Substitutions in a minibinder against 3-ketoacyl-ACP reductase

The target was 3-ketoacyl-ACP reductase from Planococcaceae: MSDRRVVVVTGAAKGIGLEIAKTFLSLDNEVYLVDVDKNTLMKEVEKLQEKGFAAFGKSADVGILDEVTALIQEVIEESGQLDILINNAGKSEFQSIWDVTEQDWLSIINSNLSSVFYCSREAARFMNGGSIINLCSTRAFMSEEHTQAYSASKGGIHALTHSLAVTLSEKNITVNAISPGWIETEKYDELRDIDHSQHPSNKVGRTSDIARACVFLTSKENGFINGENLIIDGGMSRKMIYEH

The starting minibinder was: DREEIIAALREALQKASKVSRKYRKALMILLRLKKKSDGDDKEEAEEQIEIIKRRLKRLRRVKKKIFRALYREILKDEKKKRKDRKKDRKRRFF

The predicted pose of the binder on its target:
Amino acid sequence: MSDRRVVVVTGAAKGIGLEIAKTFLSLDNEVYLVDVDKNTLMKEVEKLQEKGFAAFGKSADVGILDEVTALIQEVIEESGQLDILINNAGKSEFQSIWDVTEQDWLSIINSNLSSVFYCSREAARFMNGGSIINLCSTRAFMSEEHTQAYSASKGGIHALTHSLAVTLSEKNITVNAISPGWIETEKYDELRDIDHSQHPSNKVGRTSDIARACVFLTSKENGFINGENLIIDGGMSRKMIYEH
Amino acid sequence: DREEIIAALREALQKASKVSRKYRKALMILLRLKKKSDGDDKEEAEEQIEIIKRRLKRLRRVKKKIFRALYREILKDEKKKRKDRKKDRKRRFF
């Protein structure tokens, strides 16, 4: 329980990213919430500031290197350090394989995969120890039809995680991934019984299930966990799905 | 050496940021006090708010100068390490 840490969370205007940001704020950290959706982001940041949290909003498209460079420099200039980077920004798209354009493909690759590399490298320039968490997905390992760009991007995040862990060890930075399964971000109370019961856990996941894992993996005491990808899916990816 | 210069600049920037954080906390307290106050008490809070805002603005300029120096040294260090790794070889790509 060291001094206050400086945390950057991308894709933080809503959903999993927002819950991660709130969780680190509740632990007395400075948190930079980053999102491309400026209006939604600033509304959430204002609410958090009114509660007395050290929350800061930065609007940026992390799929664009120049915007990442500016973002990281602003964080370091303003706070003097960066200790934890949570790469959560991304988008999912269900699109027929026959309709995916080059631009559609590159858009998802840049948003989901390139952003992790850009943010991690630029942050690491200024980090002195600390941790990086990459939000992957069970879709790095399991698929539904017509999700090629998303699955490729998450598979890329899996590999990039251990590549970064090896390279950034010289700066005492740990790099791990989390692979969520179904995390319901909006309408949890409207889920059907079958939505829950199809999971070995008998529960669809909550955003807090991911946020707690982020806190665990970024604890200074847990530095022996490095280059890992923690699946948090209620056991869904371990289940045989034969019909009998 | 360059690593020592970088460490000193990091420390300077972190110290300045800690001071800024203390002023921001004080500013938050004074803004709440201003809201709850009338007359002379409110005017005193407003005066203190302006003093703290000016100090934060000065600190921001100082932090910007330290950051620019830090970034310049980090880039120089990275460039040197790239040249040193090019002299190292015998890595095989399997």

All structures and binding effects described here came from computation, not measurement.

The first design carried Phe94→Asn, at the binder's C-terminus, where the phenylalanine had no lasting contact with the target. The variant's predicted affinity was maintained. Asparagine found no partner either, which probably explained the tolerance. The starting sequence remained the working design.

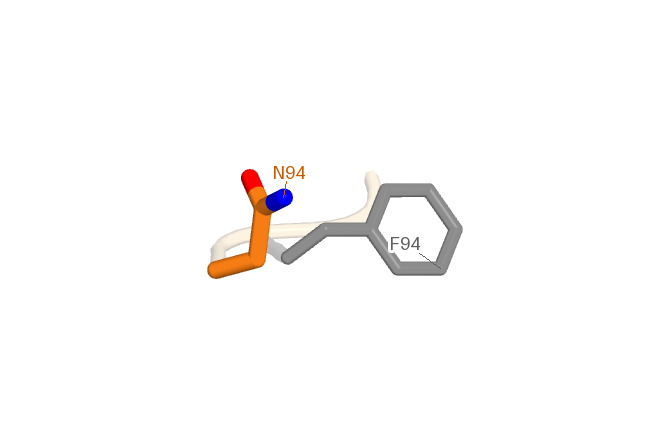
Phe94→Asn, with the old side chain gray and the new one orange; target residues, blue in close-ups, are too distant to appear here. Dashes in these pictures mark polar contacts in a single prediction; only those that persist from model to model count as bonds in the text.

Lys18→Leu replaced a lysine in the binder's first helix that did not steadily engage the target. Modelled binding held. Leucine was equally unengaged, so the added hydrophobic surface apparently had nothing to cover, and the substitution was not kept.

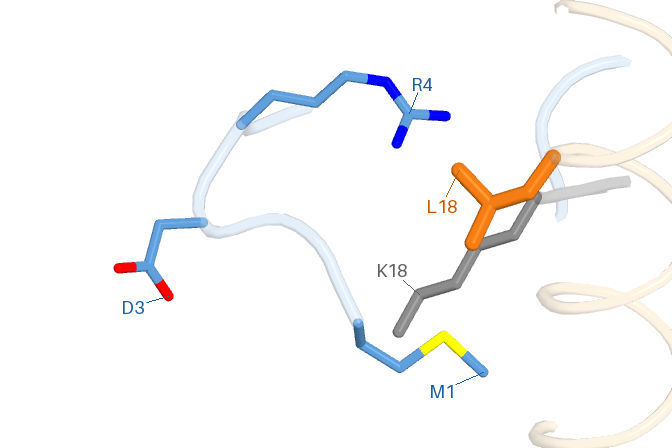
Lys18→Leu, with target Met1, Asp3 and Arg4.

Ser17→Gln lengthened a first-helix residue that lay against target Ser79 and hydrogen-bonded to the backbone of target Ser79 and Gly80. Predicted affinity went down sharply. Glutamine still touched Ser79 but made neither hydrogen bond. The helix ran close to the target's backbone here, probably leaving too little room for a long side chain.

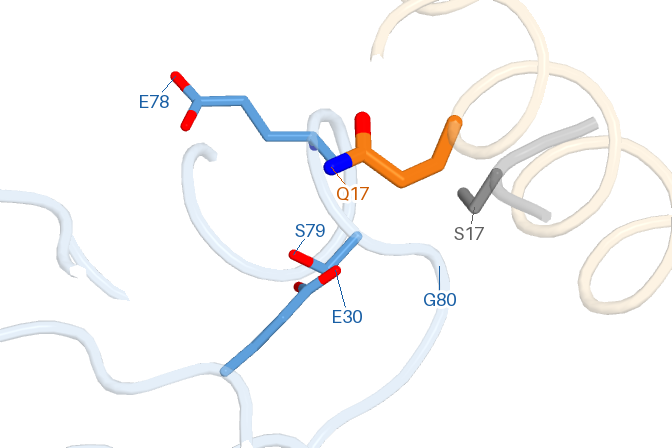
Ser17→Gln, with target Glu30, Glu78, Ser79 and Gly80.

Arg10→Leu + Lys64→Tyr altered both helices. Arg10, in the first, hydrogen-bonded to the backbone of target Phe126 and sat near the like charge of target Lys171, while Lys64, in the second, rested on target Glu77. In the model, the variant seemed to bind less strongly than the working design. Leu10 only grazed target Gly80 and Phe126, and Tyr64 stayed on Glu77. Losing the arginine's hydrogen bond may have mattered, but other contacts also shifted, and neither substitution was tested alone.

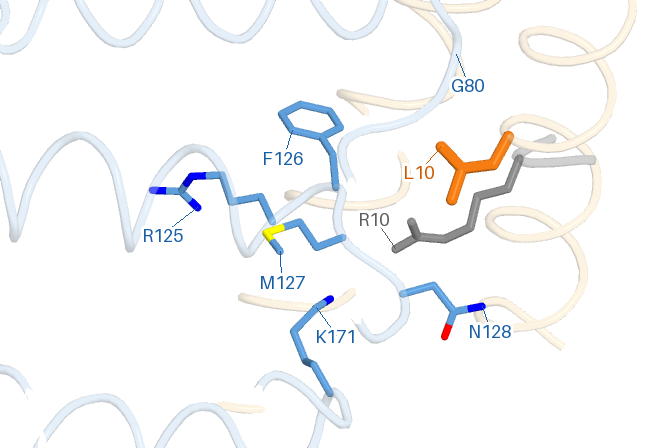
Arg10→Leu, with target residues including Gly80, Phe126 and Lys171.

Leu75→Phe + Glu78→Gln changed two second-helix residues near target Arg125. Leu75 brushed that arginine, and binder Glu78 lay against it in a salt bridge. The variant's computed affinity decreased. Phe75 made no stable contact, Gln78 offered a neutral hydrogen bond to Arg125, and binder Ile74 lost touch with the same arginine. Giving up the charge pair was a plausible cause, although the phenylalanine could have contributed.

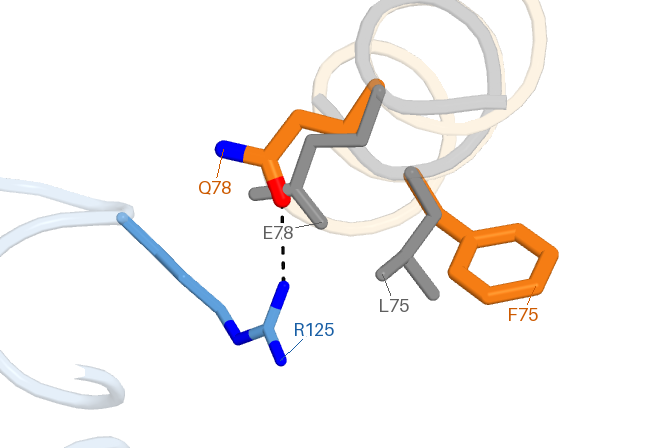
Leu75→Phe + Glu78→Gln, with target Arg125.

Lys63→Glu reversed the charge of a second-helix residue that hydrogen-bonded to the backbone of target Glu78. Predicted binding worsened. Glu63 settled against target Glu77, which gained a salt bridge with binder Arg60 and lost its contact with binder Lys64. A carboxylate cannot donate a hydrogen bond as lysine does, and it was probably unwelcome beside the target's glutamates.

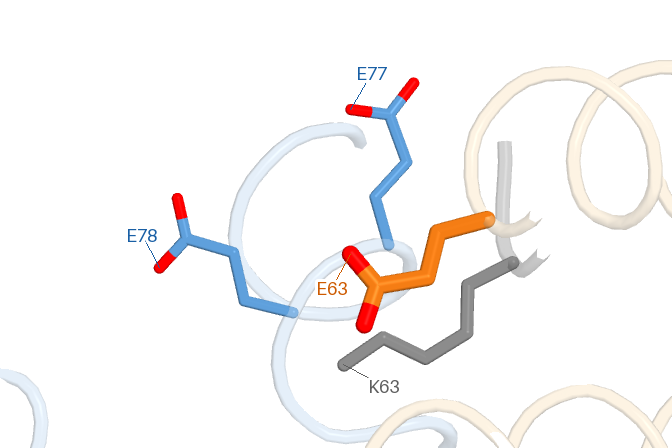
Lys63→Glu, with target Glu77 and Glu78.

Arg24→His replaced a first-helix arginine that formed a salt bridge with target Glu30. Predicted affinity stayed about the same. Histidine had no persistent contact, so the bridge appeared dispensable in this setting, perhaps because binder Arg21 also paired with Glu30. The working design kept its arginine.

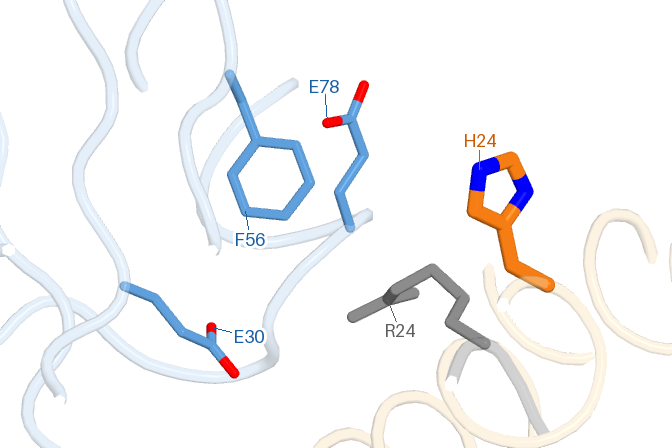
Arg24→His, with target Glu30, Phe56 and Glu78.

Arg21→Lys + Phe67→Tyr made a conservative change in each helix. Arg21 paired with target Glu30 while lying near the positive target Arg4, and Phe67 nestled among target Gln73, Ile76, Glu77 and Phe126. The modelled variant appeared to bind less strongly than the working design. Lys21 kept the salt bridge and Tyr67 kept the same neighbours, though binder Lys63 lost its backbone hydrogen bond. The added hydroxyl may have suited this partly nonpolar site poorly, but the contacts did not establish which substitution was responsible.

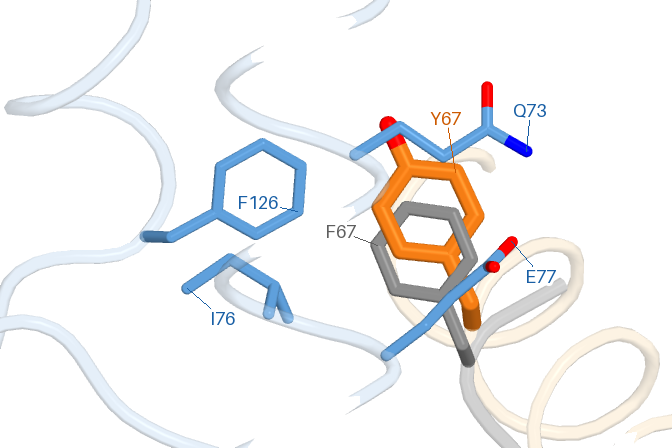
Phe67→Tyr, with target Gln73, Ile76, Glu77 and Phe126.

Ser17→Ala removed the hydroxyl from the serine that bonded to the backbone of target Ser79 and Gly80. The variant's predicted affinity increased. Alanine remained against Ser79 without those hydrogen bonds, which suggested that glutamine's problem had been its size. Alanine favors a helix, and its methyl group probably fitted the narrow space without the cost of stripping water from a hydroxyl. This variant became the working design.

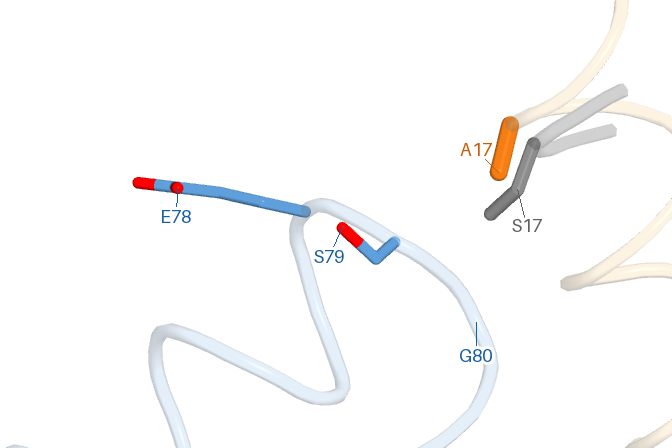
Ser17→Ala, with target Glu78, Ser79 and Gly80.

On that background, Arg10→Leu + Glu78→Leu replaced the binder's hydrogen-bond donor to the backbone of target Phe126 and its salt-bridge partner for target Arg125. Computed binding worsened. Leu10 only skimmed target Gly80, and Leu78 scarcely reached Arg125. The pair seemed to surrender polar interactions while gaining little hydrophobic contact in return.

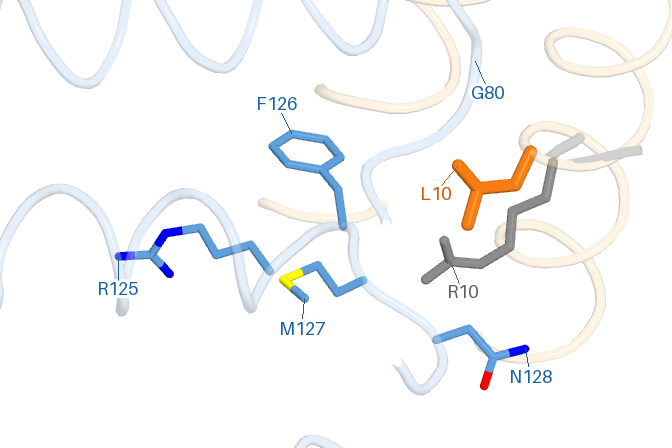
Arg10→Leu, with target residues including Gly80, Arg125 and Phe126.

Ile74→Phe enlarged a second-helix residue that leaned on target Phe126. Predicted affinity went down. The new ring also met Phe126, but binder Glu78 lost its salt bridge with target Arg125, while binder Arg24 and Lys63 gained bridges with target Glu78. The extra bulk may have nudged the helix at a cost that the new charge pairs did not repay.

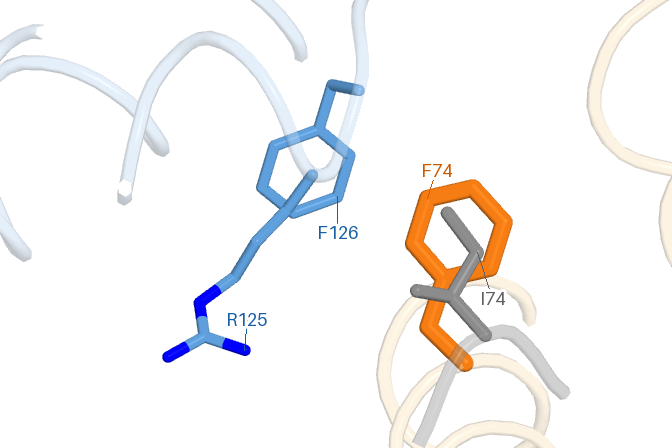
Ile74→Phe, with target Arg125 and Phe126.

Gln14→Asn shortened a first-helix side chain that lay across target loop residues Gly80 and Gln81. In the prediction, the variant seemed to bind less strongly than the working design. Asparagine made only glancing contact with target Ser79, Gly80 and Gln81. Since both side chains end in an amide, the likely difference was the reach supplied by one methylene group.

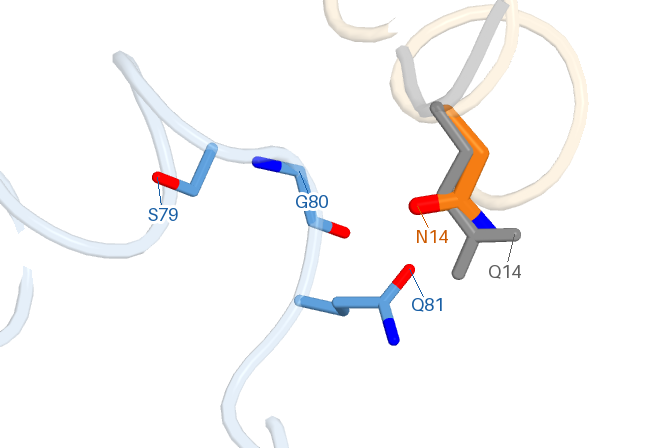
Gln14→Asn, with target Ser79, Gly80 and Gln81.

Arg10→Ser + Lys63→Gln neutralized two binder residues that hydrogen-bonded to the target's backbone, at Phe126 and Glu78 respectively. The variant's modelled affinity decreased. Both replacements found other backbone partners, Ser10 at target Gly80 and Gln63 at target Glu77, while binder Lys64 left Glu77 amid several other shifts. Removing positive charge beside the target's glutamates may have hurt, in keeping with Lys63→Glu, but the two effects could not be separated.

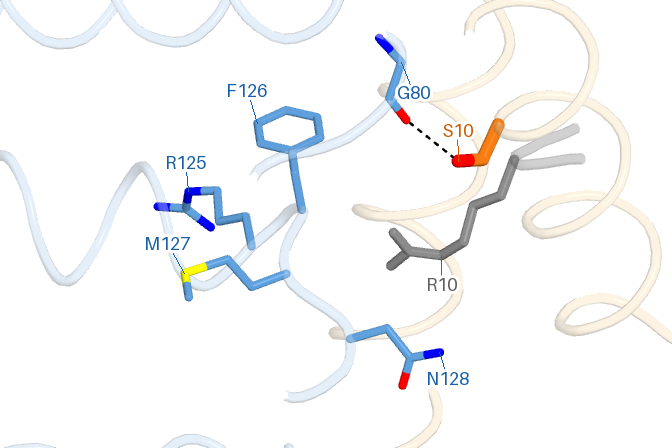
Arg10→Ser, with target residues including Gly80, Phe126 and Asn128.

Met28→Phe + Leu70→Tyr put an aromatic ring on each helix. Met28 had only brushed target Gln49, and Leu70 had no regular partner. Predicted binding improved. Phe28 lay against target Lys51 and Gly52, and Tyr70 against target Ile76 and Phe126. Binder Gln14 gained a hydrogen bond to the backbone of target Gly80, and binder Arg24 and Lys63 formed salt bridges with target Glu78, although binder Arg10 lost its backbone bond. The rings probably reached surface that the old residues had left uncovered, but neither could be credited alone. Both joined Ala17 in the working design.

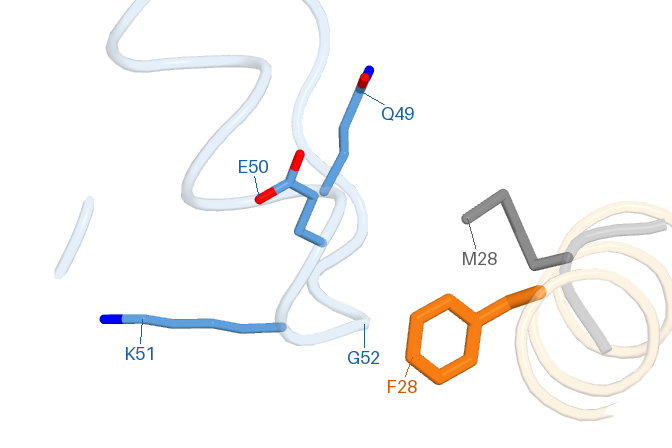
Met28→Phe, with target Gln49, Glu50, Lys51 and Gly52.

Lys25→Met removed a first-helix positive charge that sat close to target Arg4. Predicted affinity went down. Methionine made no lasting contact, binder Phe28 slipped off target Lys51, and binder Arg24 and Lys63 lost their bridges with target Glu78. Any relief from repulsion was apparently outweighed by these losses, though why they followed was unclear.

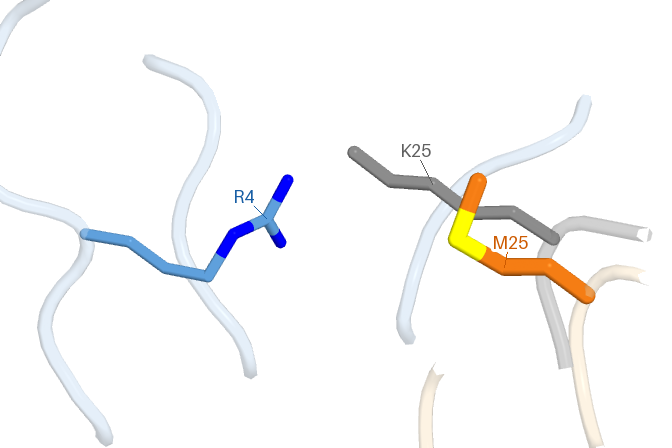
Lys25→Met, with target Arg4.

Lys36→Tyr changed a residue farther along the first helix, out of contact with the target. The modelled variant seemed to bind about as strongly as the working design. Tyrosine also touched nothing on the target, presumably because it was too far away, and it was not carried forward.

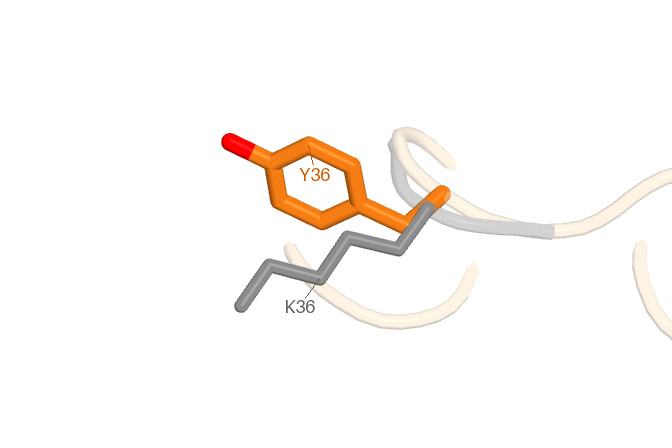
Lys36→Tyr, with no target residue near enough to be drawn.

Leu75→Met exchanged the second-helix leucine that lightly touched target Arg125. The variant's computed affinity was maintained. Methionine made the same marginal contact, suggesting that this edge position hardly distinguished between the two nonpolar side chains. Leucine stayed.

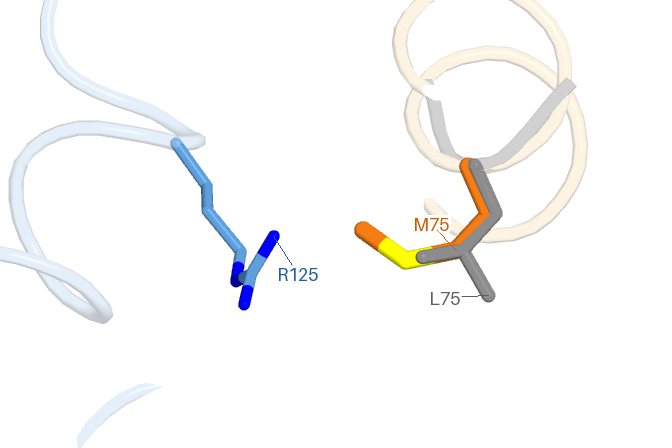
Leu75→Met, with target Arg125.

Ala17→Pro replaced the alanine seated against target Ser79. Predicted binding worsened greatly. Proline still met Ser79, but binder Gln14 lost its hydrogen bond to target Gly80, binder Arg24 its bridge with target Glu78, and binder Phe28 its contact with target Lys51. Proline lacks the backbone amide hydrogen that a helix relies on, so it probably distorted the first helix and displaced contacts on either side.

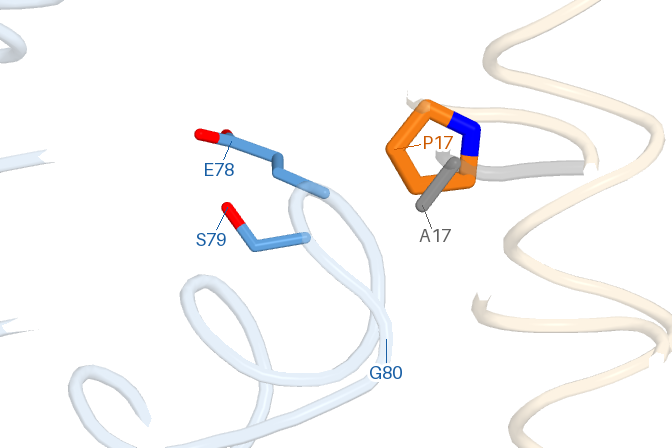
Ala17→Pro, with target Glu78, Ser79 and Gly80.

The best design overall carried Ser17→Ala + Met28→Phe + Leu70→Tyr. It was predicted to bind better than the starting minibinder, and its interface was modelled with confidence.

Its sequence was: DREEIIAALREALQKAAKVSRKYRKALFILLRLKKKSDGDDKEEAEEQIEIIKRRLKRLRRVKKKIFRAYYREILKDEKKKRKDRKKDRKRRFF

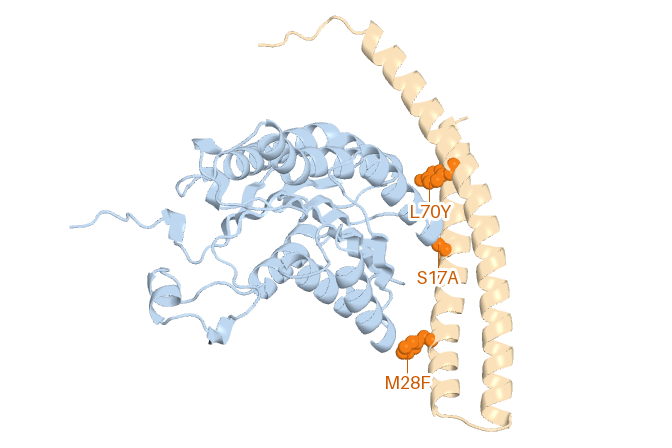
The whole final complex, with the target pale blue, the binder pale orange, and the substituted side chains Ala17, Phe28 and Tyr70 as orange spheres.

The predictions favored a binder whose first helix lay close against target Ser79, Gly80 and Gln81. That called for a small, helix-friendly residue at binder position 17, with alanine the best of those tried, and for glutamine's reach at position 14, beside the nonpolar contact made by Leu13. On the second helix, binder Phe67, Tyr70, Tyr71 and Ile74 formed a largely aromatic cluster around target Phe126, extending to target Ile76 and Gln73. Rings at binder positions 28 and 70 were favored as a pair.

Around this core, the predictions favored a positive side chain at binder position 63, facing target Glu77 and Glu78, and lysine at position 25 despite the like charge nearby. They also supported keeping binder Glu78 opposite target Arg125, along with binder Arg10, Arg21, Lys64 and Phe67, although these were changed only in paired substitutions. The single substitutions tried at binder positions 18, 24, 36, 75 and 94 made little difference. The changes to avoid were a negative charge at 63, phenylalanine at 74, a shorter amide at 14 and, above all, glutamine or proline at 17.